User: What are the target and the starting design, and how do they sit together?

Target, orotate phosphoribosyltransferase from Synergistota: MIENQEELRRRLEESGALQQGHFALSSGLHSGYYMQCALFLRFPGNASFAGKLLADSVRVLKPDFIVSPALGGLIVGHEVARHLCVPFIFCERREGLMQLKRFPHPDSGRFVVVEDVITTGGSSLETARVILSKGKVFWAATACIVDRSDGNACLPEPLISLWNVSFPNYSPEDCPYCKQGIPLTRPGSRNS

Starting design: MSKVEQWEKAAEEYPLDELAKRVEIAAEIYAENLAGGDSRNIKLARQYLESSIRVLRRKIAAQ

Model: The binder is a 63-residue minibinder with three helices. On helix 1, Gln6 and Trp7 rest against the target's Pro158. Tyr14, in a loop, and Arg22, on helix 2, engage the target's Glu157. Further along helix 2, Ile25 and Ile29 cover the target's Phe138, Arg110 and Leu61, while Glu28 and Glu32 form salt bridges with that arginine. Binder Asn33 and helix 3 meet the target's Val60. All structures and outcomes here are computed, not measured.

User: Does the first trial, Lys3Gln, favour or disfavour binding?

Model: It is predicted to favour binding and becomes the incumbent, the best design so far. On helix 1, Gln3 keeps the lysine's hydrogen bond to the backbone of target Ser57 and adds packing against target Ile160. An uncharged side chain may sit more comfortably beside that hydrophobic residue.

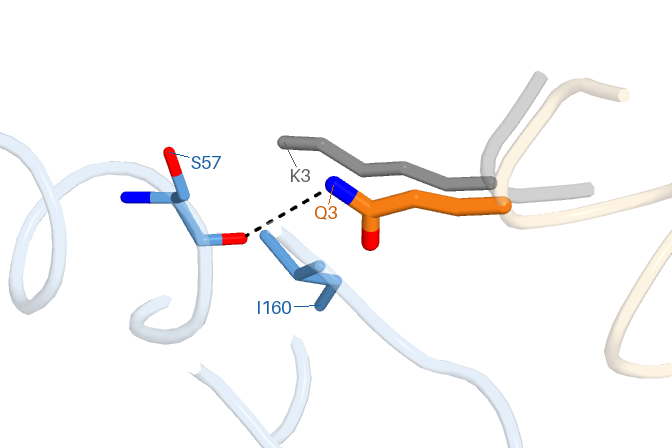
Lys3Gln near target Ser57 and Ile160, with the old side chain gray, the new one orange and target residues blue. These views use one predicted model apiece and draw its polar contacts as dashes; the discussion ignores those that don't recur across predictions.

User: Does Lys21Tyr + Ile25Val + Ser52Tyr retain, exceed or fall short of the incumbent's binding?

Model: It exceeds it in the predictions, and all three changes carry forward. Positions 21, on helix 2, and 52, on helix 3, previously lack steady contacts. Now Tyr21 packs against target Phe138 and Tyr52 hydrogen-bonds to target Glu157. The smaller Val25 keeps Phe138 but leaves Arg110. Binder Arg22 gains a hydrogen bond to the target's Trp139 backbone, though Gln3 loses its contacts. The tyrosines' longer reach plausibly helps, but no single change can be credited.

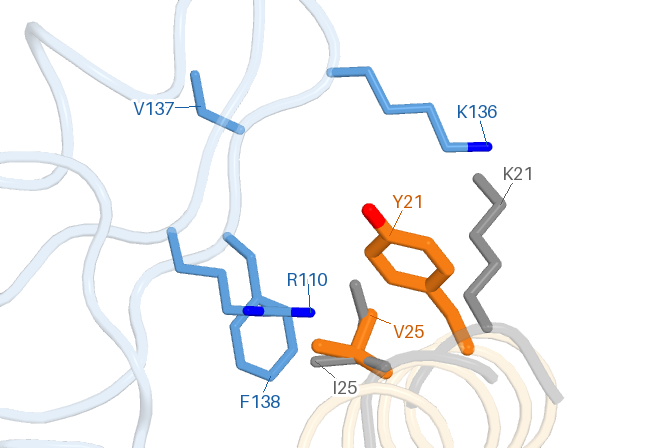
Ile25Val and Lys21Tyr beside target Arg110 and Phe138.

User: Is Trp7Phe + Glu12Ala + Glu13Gln a poorer binder than the incumbent?

Model: Yes, a much poorer one is predicted. On helix 1, the smaller ring at 7 shifts from target Pro158 to Glu157, and binder Gln6, Tyr14 and Arg22 lose packing on those residues. Positions 12 and 13 have no steady contact before or after, so suspicion falls on the ring.

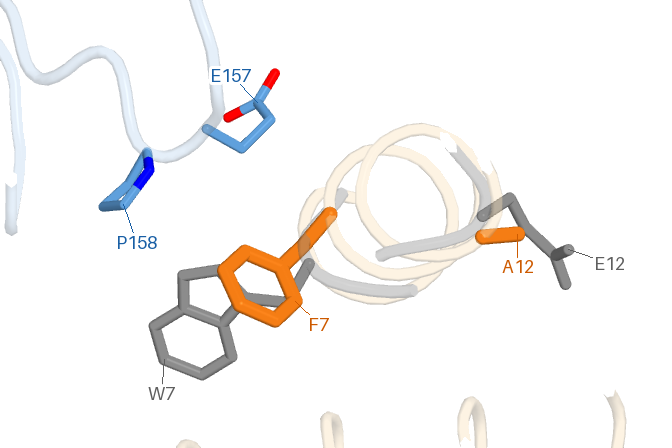
Trp7Phe and Glu12Ala, shown with target Glu157 and Pro158.

User: How does Tyr21Glu + Arg22Phe + Asn41Asp affect binding?

Model: It is expected to disfavour binding strongly. No reliable pose emerges, so the new contacts are unknown. The changes remove the ring against target Phe138 and the positive partner of target Glu157, and put a charge on helix 3 where Asn41 touches the hydrophobic target Val60. Any could be costly.

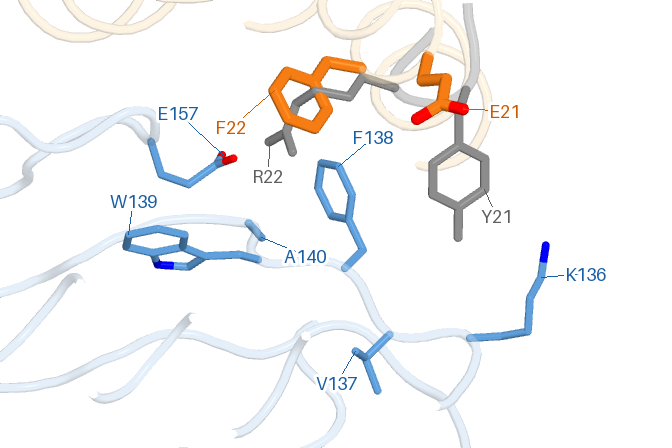
Arg22Phe and Tyr21Glu near target Phe138, Trp139 and Glu157.

User: How does Tyr21Phe + Arg22Pro + Tyr48Pro compare with the incumbent?

Model: Its predicted binding falls far short. Phe21 spreads across target Lys136, Val137 and Phe138, but Pro22 keeps only Phe138, and Pro48 gives up the tyrosine's packing on target Leu61. Prolines may also distort helices 2 and 3.

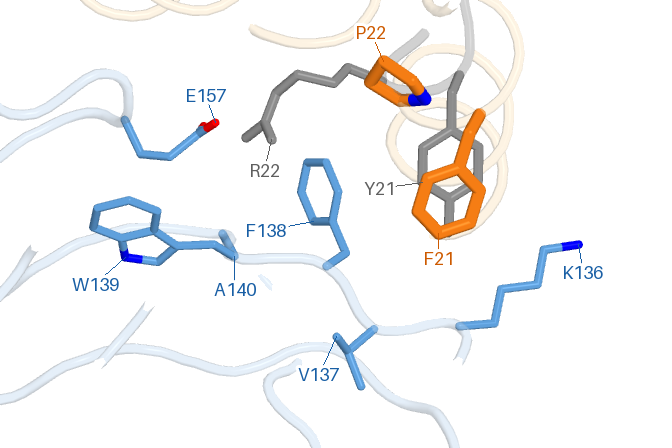
Arg22Pro and Tyr21Phe beside target Lys136, Val137, Phe138 and Glu157.

User: Is Gln6Asn + Arg22His + Leu44Tyr a poorer binder?

Model: Yes, far poorer in the modelling. The shorter Asn6 moves from target Pro158 to Glu157, while Tyr44, on helix 3, stays against target Val60. His22 touches target Phe138 but loses both the Glu157 salt bridge and the Trp139 backbone bond, and binder Tyr14 also loses its hydrogen bond to Glu157.

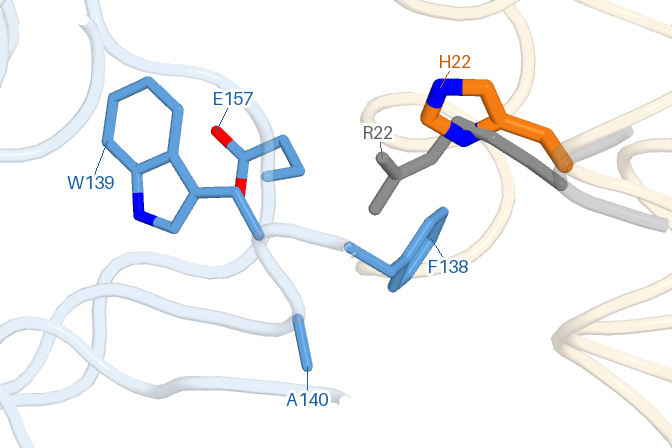
Arg22His near target Phe138, Trp139 and Glu157.

User: Does Ile29Leu + Leu44Ile + Tyr52Phe favour binding?

Model: No, it is predicted to disfavour it heavily. Leu29 keeps target Leu61 and Arg110 and adds Lys62, and Ile44 keeps target Val60. But Phe52 lacks the hydroxyl that bonds to target Glu157, and binder Glu28 loses its salt bridge to Arg110. These conservative changes seem to preserve much of the packing at the expense of polar links.

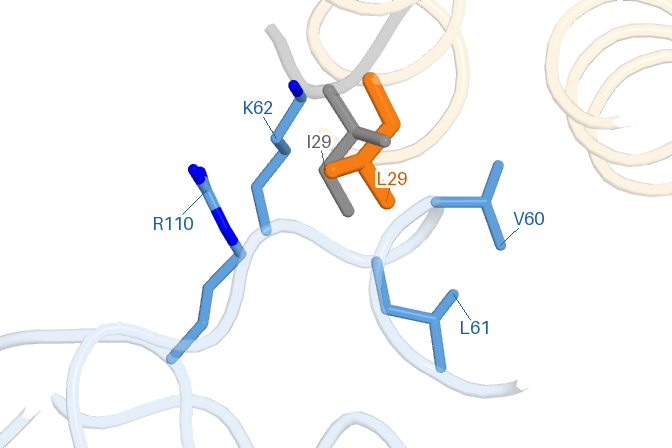
Ile29Leu beside target Leu61, Lys62 and Arg110.

User: Does Tyr21Glu + Glu32Tyr + Tyr52Lys retain the incumbent's binding?

Model: It falls well short in the predictions, and the binder sits differently. Tyr32 leaves target Lys62 and Arg110 for Asp56 and Ser57. Glu21 now pairs with Arg110 while still touching Phe138, and Lys52 only grazes target Glu157 despite its opposite charge. Relocating the acid along helix 2 may pull the binder out of register.

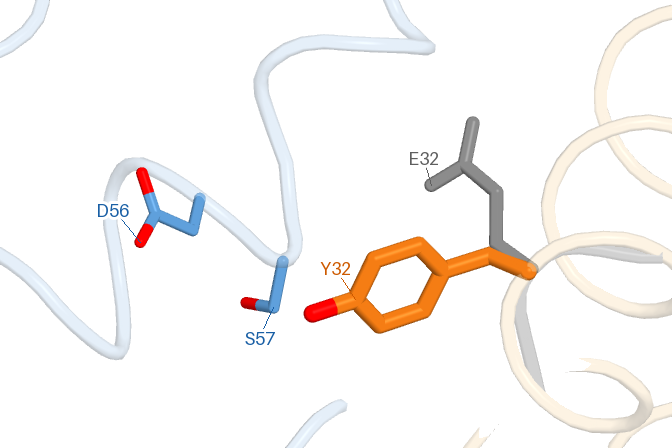
Glu32Tyr near target Asp56 and Ser57, with the old binder laid onto the new pose.

User: Is Asn41Ile a poorer binder?

Model: No, a roughly equivalent one is predicted, so the incumbent stays. Isoleucine packs against target Val60 as asparagine does, while binder Asn33 shifts its packing from Val60 to Lys62. Extra hydrophobicity here apparently buys little.

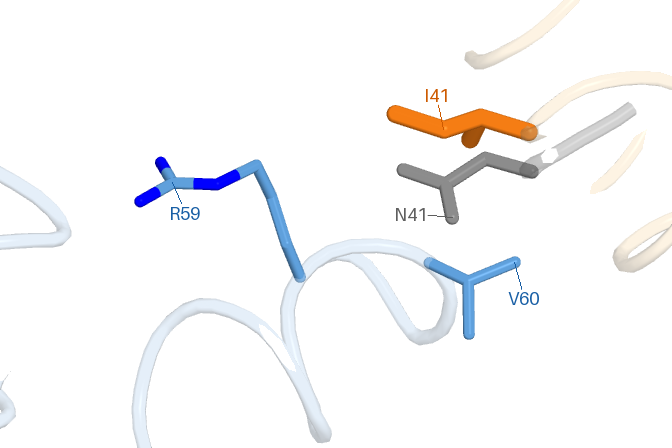
Asn41Ile beside target Arg59 and Val60.

User: What does Gln6Asn + Arg22Leu + Glu32Ala do to binding?

Model: It is computed to disfavour binding sharply, with no dependable pose. Leucine cannot replace the salt bridge to target Glu157, nor alanine the one to target Arg110, and the side chain against target Pro158 is shortened. Losing charge pairs at both ends of the site is a plausible cause.

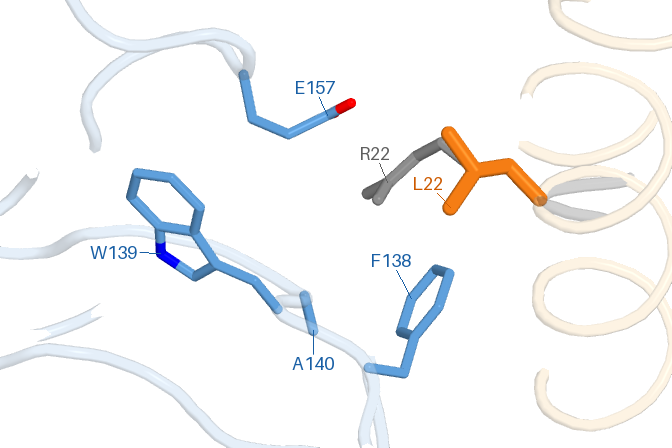
Arg22Leu near target Phe138 and Glu157, with the variant laid onto the earlier design's pose.

User: Where does Tyr21Phe + Arg22Gln + Asn33Gln stand against the incumbent?

Model: Far short in predicted binding, again without a trustworthy pose. Phe21 retains a ring, but Gln22 has no charge for target Glu157. Lengthening Asn33, on helix 2, could also upset its hydrogen bond to the target's Val60 backbone.

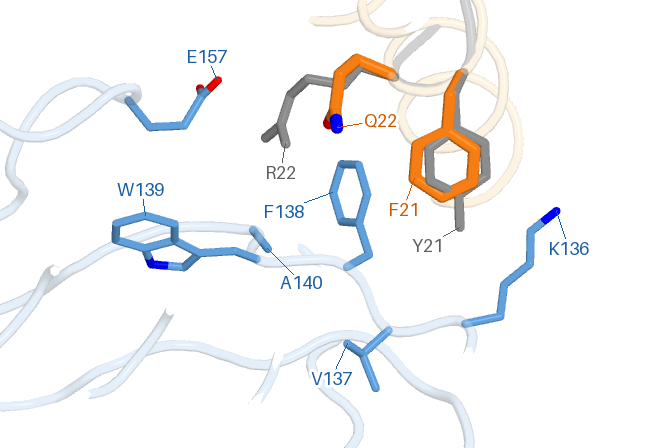
Arg22Gln and Tyr21Phe near target Phe138 and Glu157, with the variant laid onto the earlier design's pose.

User: Is Arg22His alone a poorer binder?

Model: Yes, it is predicted to be much poorer, and this trial isolates the position. Histidine keeps target Phe138 but loses the Glu157 salt bridge and the Trp139 backbone bond, while binder Gln6 slips off target Pro158. Arginine's length, charge and hydrogen-bond donors probably let it serve these neighbouring partners at once.

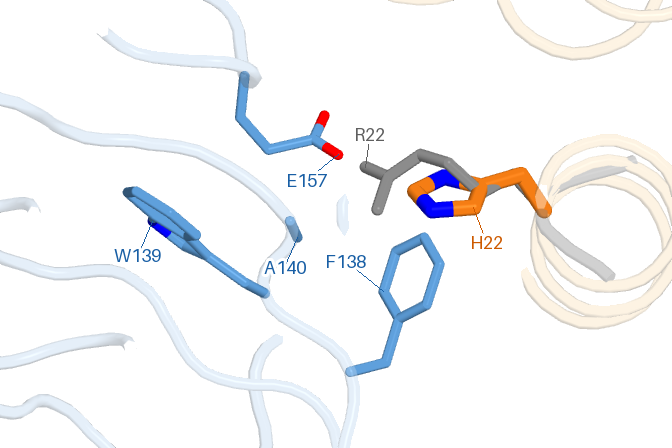
Arg22His beside target Phe138, Trp139, Ala140 and Glu157.

User: Does Trp7Phe alone favour or disfavour binding?

Model: It disfavours predicted binding, though less severely than when combined with Glu12Ala + Glu13Gln. Phe7 keeps target Pro158 and adds Leu61 and Ile160, yet binder Gln6, Tyr14 and Arg22 lose packing on target Pro158, Pro156 and Glu157, respectively. The bulkier tryptophan may hold its neighbours in place along this target loop.

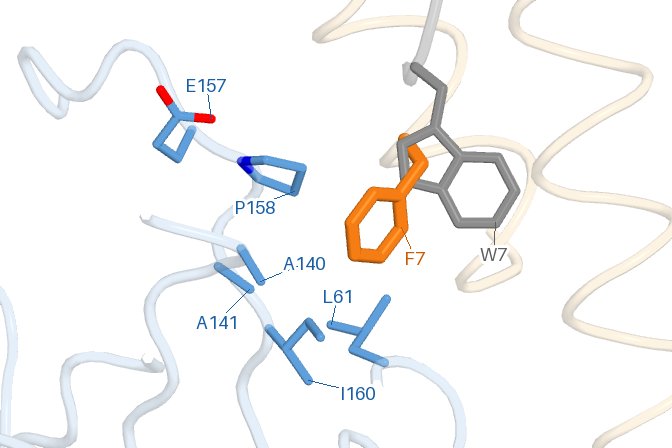
Trp7Phe among target Leu61, Glu157, Pro158 and Ile160.

User: Does Tyr21Arg + Glu28Leu + Tyr52Phe exceed the incumbent?

Model: No, its modelled binding falls far short. Arg21 trades packing on target Phe138 for a hydrogen bond to the target's Val137 backbone. Leu28 and Phe52 make no steady contact, forfeiting the links to target Arg110 and Glu157. Hydrophobic replacements seem ill suited to those charged partners.

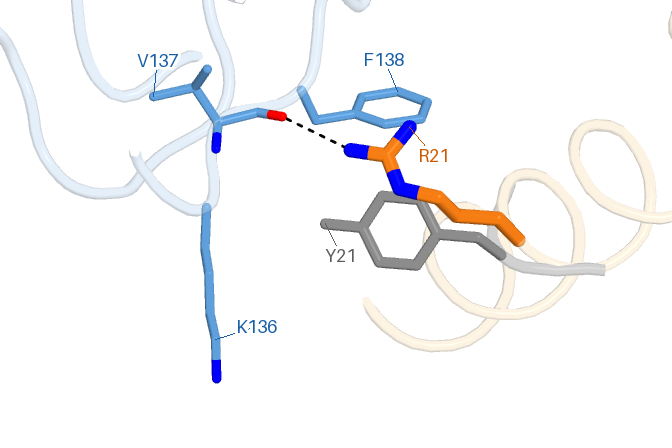
Tyr21Arg beside target Lys136, Val137 and Phe138.

User: Is Arg22His + Ser39Pro + Asn41Tyr a poorer binder?

Model: Yes, by a wide predicted margin. On helix 3, position 39 has no steady contact either way, and Tyr41 adds target Arg59 to its Val60 packing. His22 again keeps only target Phe138, and that change alone is enough for a large drop.

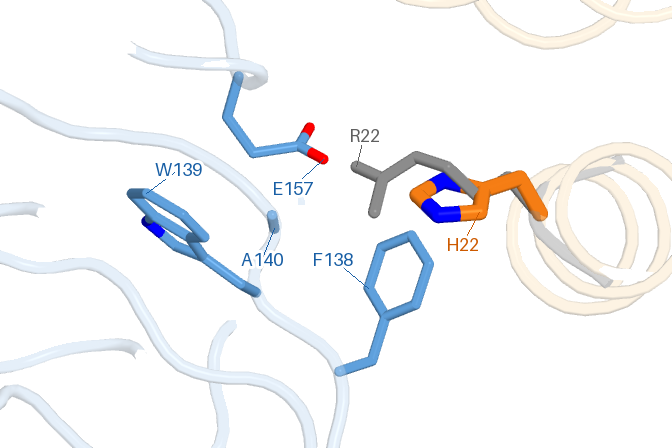
Arg22His near target Phe138 and Glu157.

User: Does Tyr21His + Glu28Met + Leu44Ser favour or disfavour binding?

Model: It is expected to disfavour it strongly. His21 only brushes target Phe138, Ser44 scarcely reaches target Val60, and Met28 loses the salt bridge to target Arg110. Smaller, more polar side chains probably cover the hydrophobic spots poorly, though the blame cannot be divided.

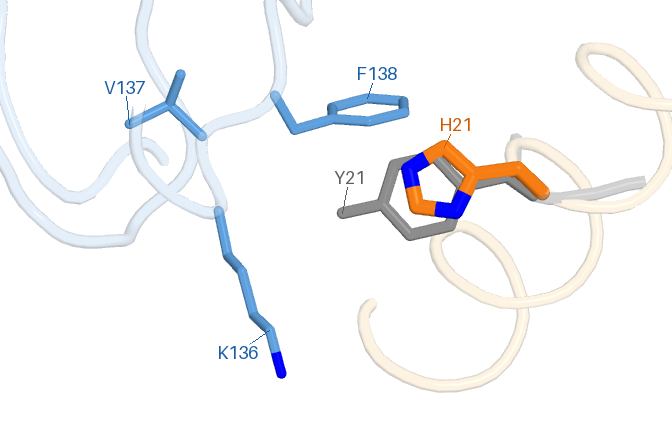
Tyr21His beside target Val137 and Phe138.

User: Which design is best overall?

Model: The incumbent from trial 2, carrying Lys3Gln + Lys21Tyr + Ile25Val + Ser52Tyr. It is predicted to bind far better than the start, with a confidently modelled interface.

Final design: MSQVEQWEKAAEEYPLDELAYRVEVAAEIYAENLAGGDSRNIKLARQYLESYIRVLRRKIAAQ

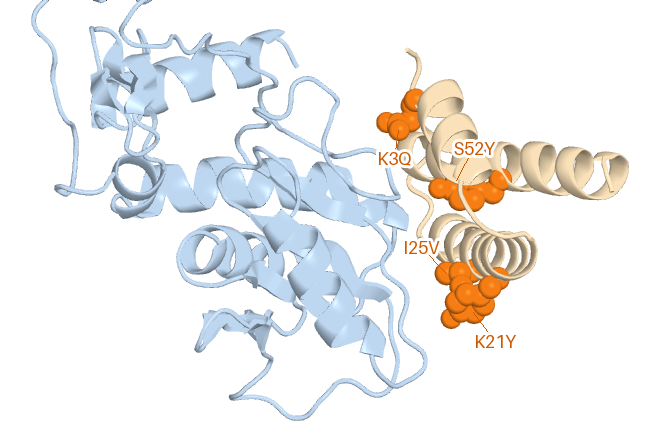
The whole final complex, with the target pale blue, the binder pale orange and side chains that differ from the start as orange spheres.

User: What does this target want from a binder?

Model: The predictions favour hydrophobic packing framed by charge pairs. The clearest case is arginine at binder position 22, linking target Glu157, Phe138 and the Trp139 backbone: every variant replacing it fares far worse. Single changes also support tryptophan over phenylalanine at 7, against target Pro158, and glutamine over lysine at 3, although the final design has no steady contact there.

With less certainty, they favour tyrosine hydroxyls at 14 and 52 for target Glu157, an aromatic ring at 21 with valine at 25 for target Phe138, and glutamates at 28 and 32 for target Arg110. Binder Ile29, Leu44 and Tyr48 supply hydrophobic cover for target Val60 and Leu61, with Asn33 bonding to the Val60 backbone, while position 41 accepts asparagine or isoleucine.

The predictions argue against removing the partners of target Glu157 and Arg110, shrinking the rings at 7 and 21, or putting prolines into the contacting helices, and they do not reward extra packing when established contacts are lost in exchange.